The target was the toxin CcdB: MRHLDVCINPDAAGSPDHPVPYLLVVQGDHVEVATSRVVIPLARLHPGSPVARELTPVVEVAGERLVVMSPLIAGIPVRDIGPAVASLTERHSEIRRAIDVLTGDF

The starting nanobody, numbered sequentially like the target, was: EVQLVESGGGLVQPGRSLTLSCAASGSTFRYLFNGWYRQAPGKQRELVAAIYLDIIWYADSVKGRFTISRDNAKNSIYLQMNSLRPEDTALYYCARAGSSNITKLYWGQGTQVTVSS

The two are predicted to dock like this:
């Protein structure tokens, strides 16, 4: 799995109403830790859900609109990350901006 | 094994109030995601209210009427539902994710709320 890969959340498999269908890998490709990856959950966008303009941008994966839940960024075990099914490399600047906002950049 | 225990659903008249609760058993870890979802017959499940890292979110359809809260000492979350309307009729679920693995959601079985004259 690579930087900005969109991976299946295995906990969402068999549950189409799961709020977090995918995990976005934000760990740099040169940062290799064998047992974990830093990810941001991609959450289903619902009518009336709050979306902070730069902190939690909205992206599209497989025709579904999802919120980049940057405040829930976490290192998780590799075994809890499913296969990559898409990439957000074309949205790199927006994802970088969200992480910068999260970590104190303006 | 963590189990979420929901309560507080029922049949009420329009304009009345209900309080839902969701207690976690079998674990003492802090939950970073706490959410209430609802599913009406023939509709998709929708997020109603959530607490993400102490940031509180509400669906537009419930803003000003519903209030989510958390009691860490009781390891519980609540949904105060005021000014209930027939369109609030649904099966209400809580869903929570712990700090040790945010990819793993624990779901309750749901509690029915019916708002009818």
């Amino acid at each position: 799995m690579r930087h900005l890969d969109v991976c299946i959340n295995p906990d969402a498999a068999g549950s189409p109403d799961h709020p977090v269908p995918y995990l976005l890998v934000v760990q740099g490709d040169h940062v290799e830790v064998a047992t974990s990856r830093v990810v941001i959950p991609l959450a289903r966008l619902h009518p009336g859900s709050p979306v902070a303009r730069e902190l939690t941008p909205v992206v599209e994966v497989a025709g579904e609109r999802l919120v980049v839940m940057s405040p829930l960024i976490a290192g998780i075990p590799v075994r809890d990350i499913g296969p990559a099914v898409a990439s957000l490399t074309e949205r790199h600047s927006e994802i970088r901006r969200a992480i910068d906002v999260l970590t104190g950049d303006f | 094994e963590v189990q979420l225990v929901e309560s507080g659903g029922g049949l009420v008249q329009p304009g009345r109030s209900l309080t839902l609760s969701c207690a976690a058993s079998g674990s003492t870890f802090r939950y970073l995601f706490n959410g209430w979802y609802r599913q009406a017959p023939g509709k998709q499940r929708e997020l109603v209210a959530a607490i993400y890292l102490d940031i509180i979110w509400y669906a537009d359809s419930v803003k000003g009427r519903f209030t989510i809260s958390r009691d860490n000492a009781k390891n519980s979350i609540y949904l105060q539902m005021n000014s209930l309307r027939p369109e609030d009729t649904a099966l209400y679920y809580c869903a929570r994710a712990g700090s040790s693995n945010i990819t793993k959601l624990y779901w309750g079985q749901g509690t029915q709320v019916t708002v009818s004259s």

All structures and outcomes here were computed, so each ranking reflects a prediction rather than an experiment.

The first variant changed the binder's Tyr58, a CDR2 residue that grazed target Gly48, to Arg. It ranked about level with the starting design, which remained the reference (the best design so far). Arg58 found no lasting partner, suggesting that this side chain mattered little.

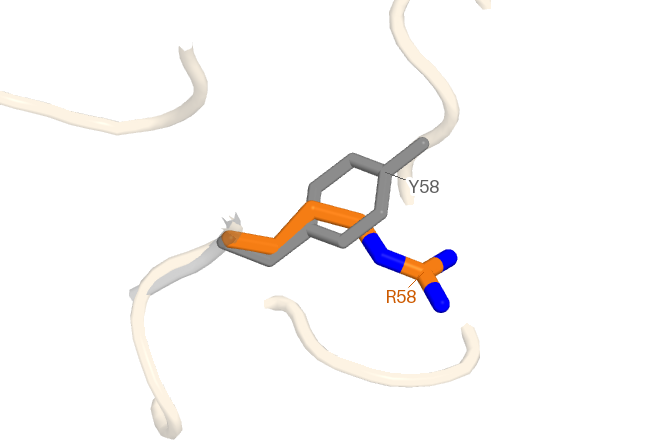
Tyr58 (gray) to Arg (orange), with the old binder overlaid on the new pose and no target residue (blue elsewhere) near enough to draw. Here and below, any dashes link polar atoms that lie close in one sampled model; some don't hold up in repeat predictions, and the text doesn't count them.

The next variant combined Tyr52 to Leu in CDR2 with Asn101 to Phe, Thr103 to Phe and Leu105 to Tyr in CDR3. Tyr52 had rested on target Met69 and Leu72, and Asn101 had hydrogen-bonded to target Asp80. Thr103 and Leu105 had made backbone hydrogen bonds to target Asn9 and Asp11, respectively. Predicted affinity fell. No reliable pose emerged, and the loss could not be traced to any one mutation.

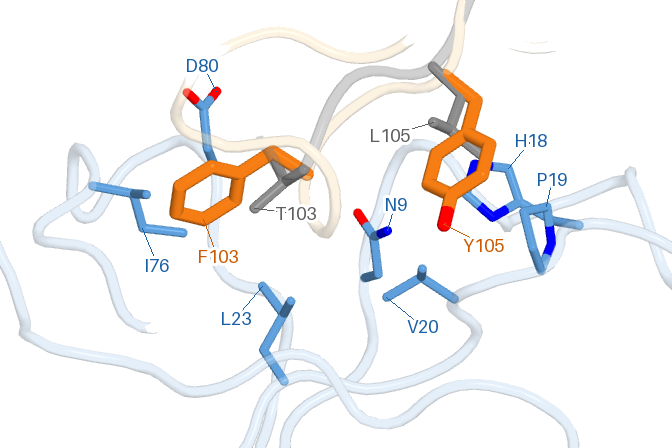
Thr103 to Phe and Leu105 to Tyr, overlaid on the earlier pose near target Asn9, His18, Pro19 and Leu23.

Trp57 to Phe in CDR2 was tried with Asn101 to Ile, Lys104 to Asn and Leu105 to Arg. On the target, Trp57 had touched Pro50, Asn101 had reached Asp80, Lys104 had met Asp11, and Leu105 had covered His18 and Pro19. This variant ranked lower, and its placement was too uncertain to show why.

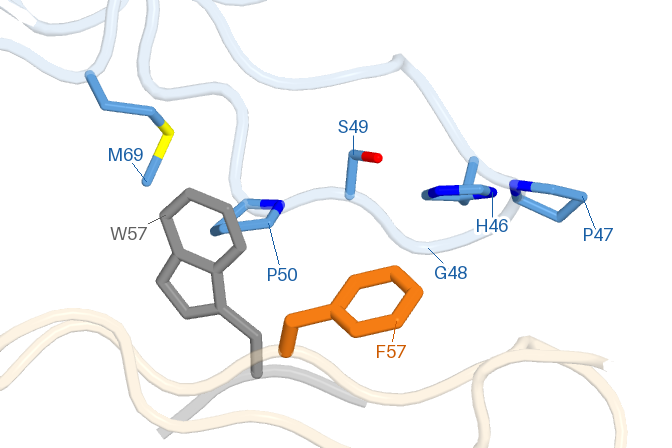
Trp57 to Phe, beside target His46 through Pro50 and Met69.

Another set comprised Tyr52 to Ile, Leu53 to Thr, Thr103 to Val and Lys104 to Ile. The CDR2 pair had covered target Met69, Pro71 and Leu72, while the CDR3 pair had contacted target Asn9, Asp11, Leu23 and Ile76. The variant was predicted to bind worse and had no dependable pose. Smaller CDR2 side chains may have covered the hydrophobic patch less well, though this was not isolated.

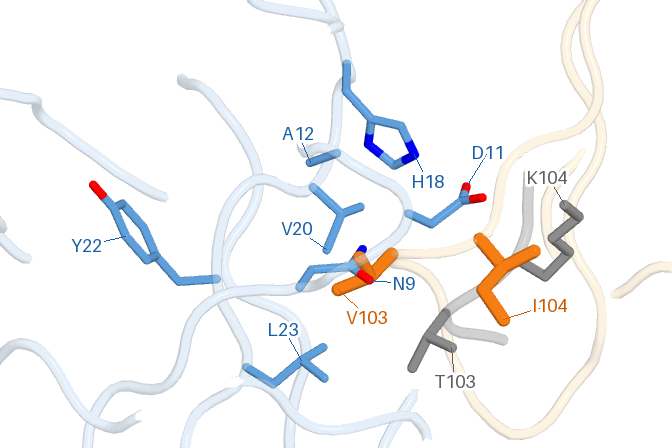
Thr103 to Val and Lys104 to Ile, overlaid on the earlier pose near target Asn9, Asp11 and Leu23.

Lys104, which lay against target Asp11, was then mutated alone to Tyr. The mutation was predicted to be harmful. The binder could not be placed with confidence, but removing a positive charge beside an aspartate was a plausible cause.

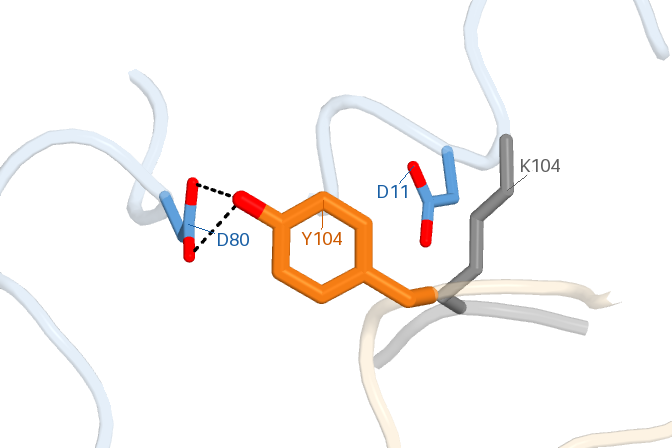
Lys104 to Tyr, with target Asp11 and Asp80.

Lys104 to Tyr was also combined with Ala59 to Thr, Asn101 to Arg and Thr103 to Ser. Ala59 in CDR2 had brushed target Pro47, and the three CDR3 residues had engaged target Asn9, Asp11, Leu23, Ile76 and Asp80. The combination ranked below the reference, with no clear pose. Tyr104 could have accounted for this, leaving the other mutations' effects unknown.

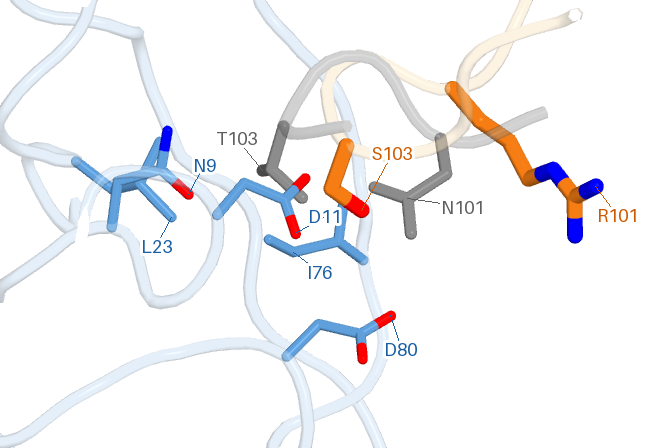
Thr103 to Ser and Asn101 to Arg, near target Asn9, Leu23, Ile76 and Asp80.

Lys104 to His put an imidazole in place of the amine-tipped chain beside target Asp11. It was expected to reduce affinity, and no trustworthy pose resulted. Histidine is shorter than lysine and mostly neutral, so this too fitted a preference for a long, positive side chain.

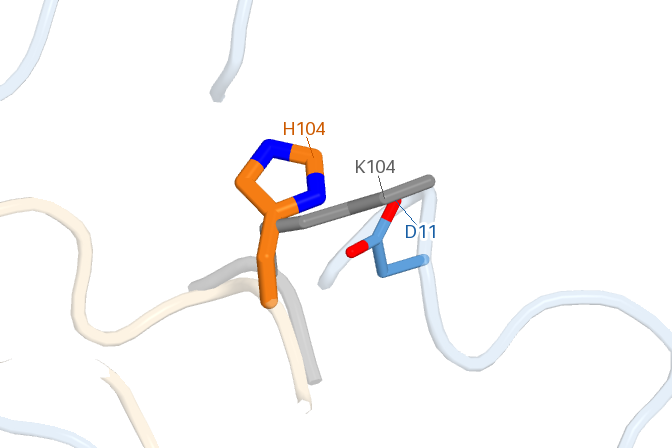
Lys104 to His, beside target Asp11.

Trp57 to Asp replaced the large ring lying on target Pro50 with a small acid. Predicted affinity rose, and this variant became the reference. In a shifted pose, Asp57 sat against target Leu45, His46 and Ser49, hydrogen-bonding to Ser49 and to both the backbone and side chain of His46. Binder Tyr52 gained contact with target Leu45 and a hydrogen bond to the backbone of target Arg44. A compact acceptor probably suited this loop's polar groups better than an indole did.

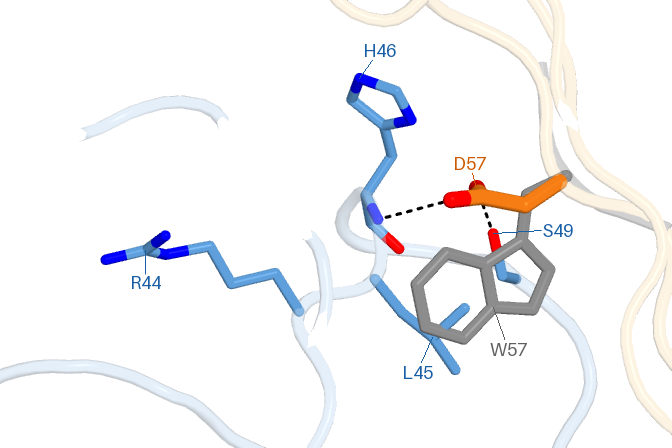
Trp57 to Asp, with the old binder overlaid on the new pose, near target Arg44, Leu45, His46 and Ser49.

With Asp57 carried forward, Ile102 in CDR3 was changed to Leu. The isoleucine had nestled against target Pro41, Leu72 and Ala74. The variant ranked far lower and could not be positioned reliably. Since both side chains are hydrophobic and equal in size, the site probably depended on isoleucine's branching.

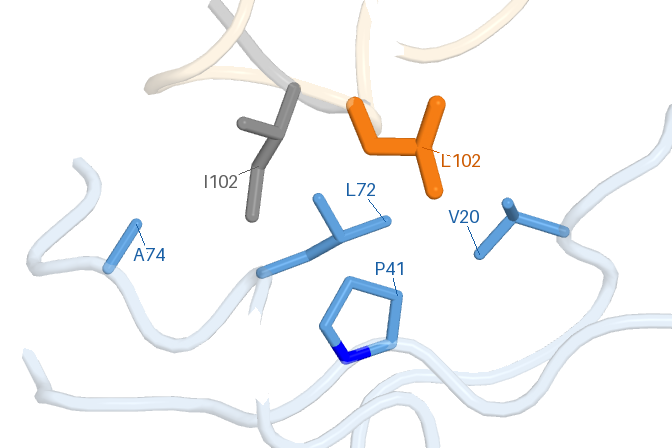
Ile102 to Leu, among target Val20, Pro41, Leu72 and Ala74.

Tyr58 to Arg was tried on this reference too, where the tyrosine skimmed target His46. It was predicted to be harmless but brought no gain and was not kept. Arg58 stayed equally peripheral, while binder Lys104 went from a salt bridge to simple contact with target Asp11.

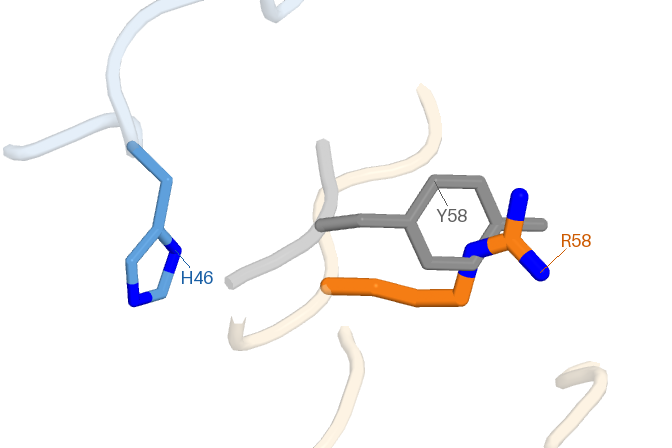
Tyr58 to Arg, beside target His46.

Phe33 to Val in CDR1 came with Leu53 to Trp, Asp57 to Asn and Ala59 to Tyr. Phe33 had touched target Pro19, and Leu53 target Pro71 and Leu72. Asp57 had bonded to target His46 and Ser49, with Ala59 just reaching that histidine. Predicted affinity fell sharply, and the pose was unresolved. Crowding by the new rings or loss of the carboxylate could have contributed.

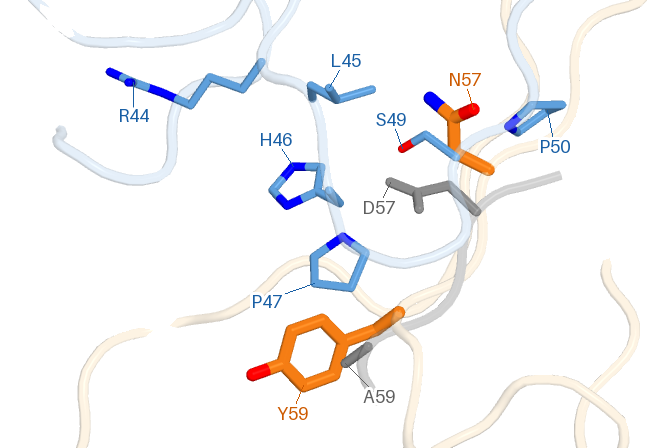
Asp57 to Asn and Ala59 to Tyr, near target Leu45, His46, Pro47 and Ser49.

Leu53 to Val shortened the side chain lying on target Pro71 and Leu72. The ranking hardly moved, and the reference stood. Val53 kept only the Leu72 contact, while binder Ala59 settled against target His46. Reaching target Pro71 appeared dispensable.

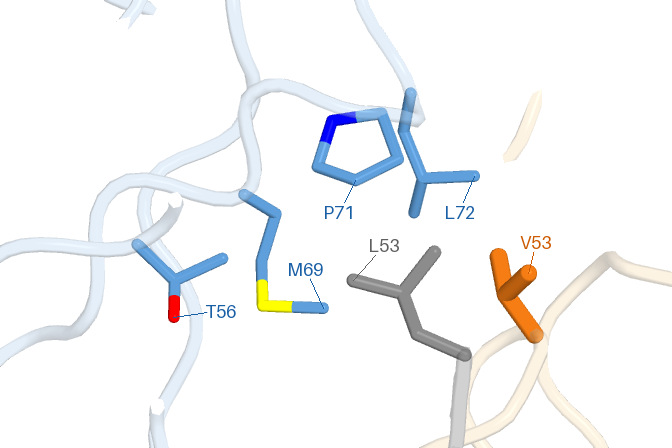
Leu53 to Val, near target Thr56, Met69, Pro71 and Leu72.

Tyr31, a CDR1 residue with no persistent target contact, was mutated to Phe. Predicted affinity was essentially unchanged, and Tyr31 was retained. Phe31 also lacked a partner, which probably explained the result, although binder Leu47 and Ala59 picked up contacts with target His46.

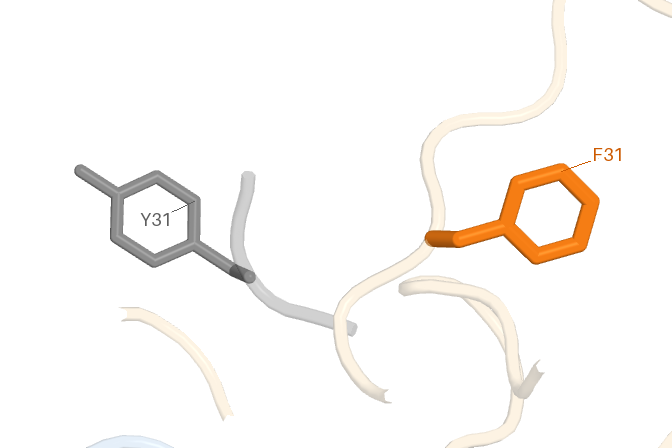
Tyr31 to Phe, with the old binder overlaid on the new pose and no target residue near enough to draw.

Leu105 to Val trimmed the CDR3 residue that covered target His18 and Pro19 and made a backbone hydrogen bond to target Asp11. This variant was predicted to bind far better and became the reference. Val105 kept the same partners, but the pose moved. Binder Phe33 reached target Leu45, and binder Ile55 reached target Pro47 and Arg53. Binder Tyr37 and Tyr52 lost hydrogen bonds to the target backbone, and binder Leu47 no longer rested on target His46. The shorter side chain may have let the whole binder seat more favorably.

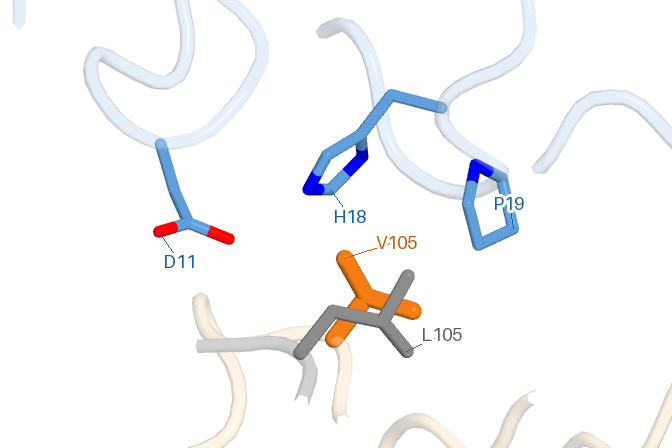
Leu105 to Val, with target Asp11, His18 and Pro19.

On the design carrying Asp57 and Val105, Ala50 to Glu and Leu53 to Ser were joined by Thr103 to Tyr and Val105 to Thr. The CDR2 pair had only glancing contacts with target Leu45, Thr56 and Pro71. Besides their backbone bonds, Thr103 had touched target Leu23, and Val105 target His18 and Pro19. The set was expected to reduce affinity greatly and gave no credible pose. Added polarity near hydrophobic surfaces and bulk at 103 were both possible causes.

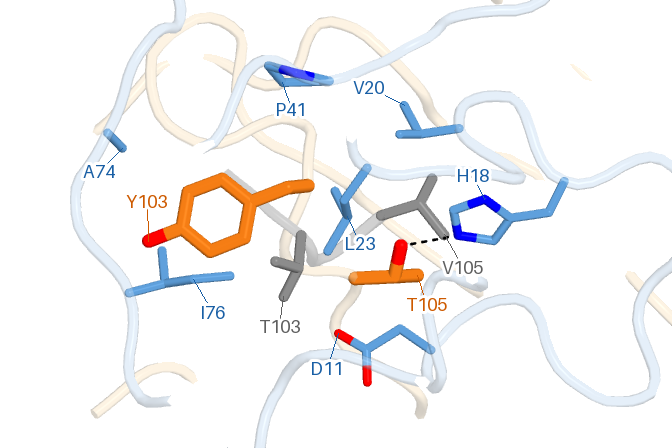
Thr103 to Tyr and Val105 to Thr, near target Asp11, His18, Leu23 and Ile76.

Phe33, whose ring spanned target Pro19 and Leu45, was changed to Ile. The variant ranked far below the reference. Ile33 met target Met69 and Leu72 instead, binder Tyr52 gained target Pro71, and binder Ile55 lost target Leu45. Reduced coverage of that leucine may have been costly in this background.

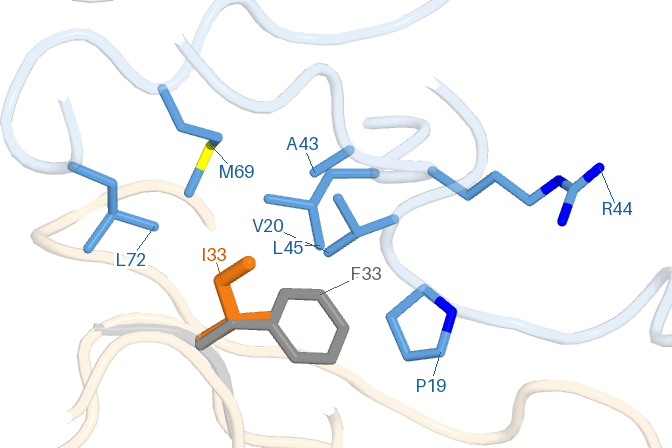
Phe33 to Ile, among target Pro19, Leu45, Met69 and Leu72.

Ala97 to Val enlarged a CDR3 residue that lightly touched target Pro19 and Val20. Predicted affinity fell. Val97 only grazed target Val20, and although binder Leu53 gained target Pro71, binder Phe33 and Ile55 both left target Leu45, with Ile55 also losing target Pro47. The added bulk may have disturbed how the surrounding side chains fitted.

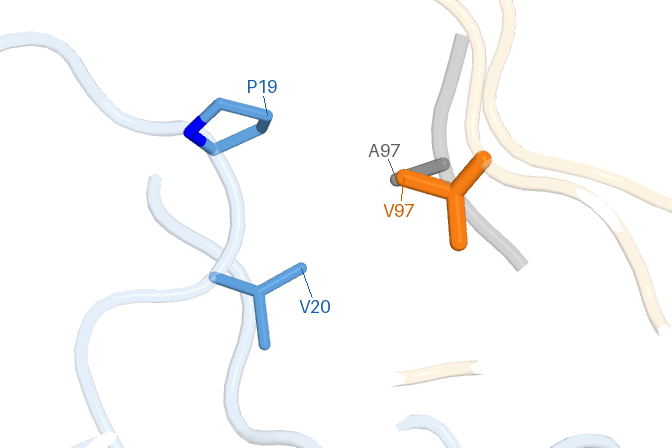
Ala97 to Val, beside target Pro19 and Val20.

Phe33 to Ile and Ala97 to Val were then combined with Phe29 to Asp and Val105 to Ala. Phe29 in CDR1 had no stable target contact. The other three had surrounded target Pro19, with Phe33 also reaching target Leu45. This variant ranked higher and became the reference. Ile33 lay against target Val20, Met69 and Leu72, Ala105 kept valine's contacts, Val97 remained marginal, and Asp29 had no steady partner. Binder Leu47 gained packing and a backbone hydrogen bond with target His46, and binder Tyr52 reached target Ala43, while binder Ile55 lost target Leu45 and Pro47. Ile33 and Val97 had each been predicted to be harmful alone, so their effects apparently depended on context. The smaller Ala105 may have made room for them, but neither it nor Asp29 was tested separately.

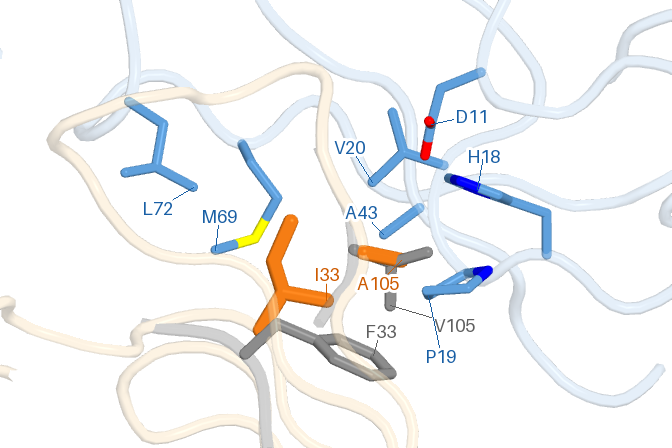
Phe33 to Ile and Val105 to Ala, near target Asp11, His18, Pro19, Val20, Met69 and Leu72.

That variant was the best overall, ranking far higher than the start with a confidently predicted interface. It carried Phe29 to Asp, Phe33 to Ile, Trp57 to Asp, Ala97 to Val and Leu105 to Ala.

Its sequence was: EVQLVESGGGLVQPGRSLTLSCAASGSTDRYLINGWYRQAPGKQRELVAAIYLDIIDYADSVKGRFTISRDNAKNSIYLQMNSLRPEDTALYYCARVGSSNITKAYWGQGTQVTVSS

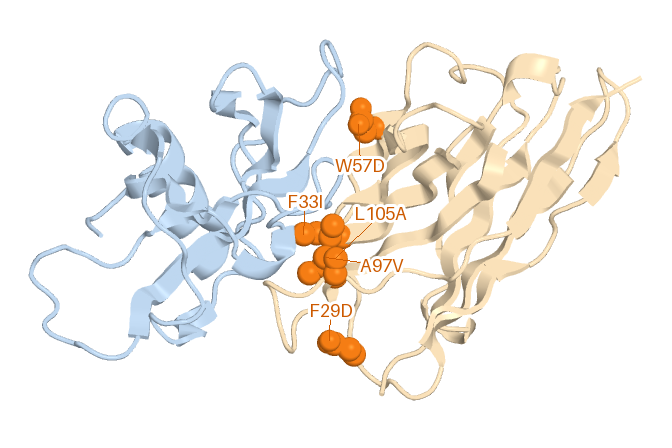
The final complex, with the target pale blue, the binder pale orange and side chains differing from the start as orange spheres.

Overall, the predictions favored a binder anchored by CDR3 positions 102 to 105. This meant Ile102 on target Pro41, Leu72, Ala74 and Ile76, a positive Lys104 beside target Asp11, and backbone hydrogen bonds from 103 and 105 to target Asn9 and Asp11. Against target His18 and Pro19, they favored a small hydrophobic residue at 105: Val, or Ala within the final combination.

In CDR2, they favored Asp57 as a short hydrogen-bond acceptor for target His46 and Ser49. The best model also covered target Met69 with binder Tyr52 and Ile33, and formed salt bridges from binder Asp54 and framework Arg45 to target Arg53 and Asp17, respectively. Binder positions 31, 53 and 58 tolerated the single mutations tried.

The predictions argued against Leu at 102, Tyr or His at 104, and Ile33 or Val97 introduced alone. Every set that replaced binder Tyr52, Asn101 or Thr103 also ranked lower, though none isolated those positions.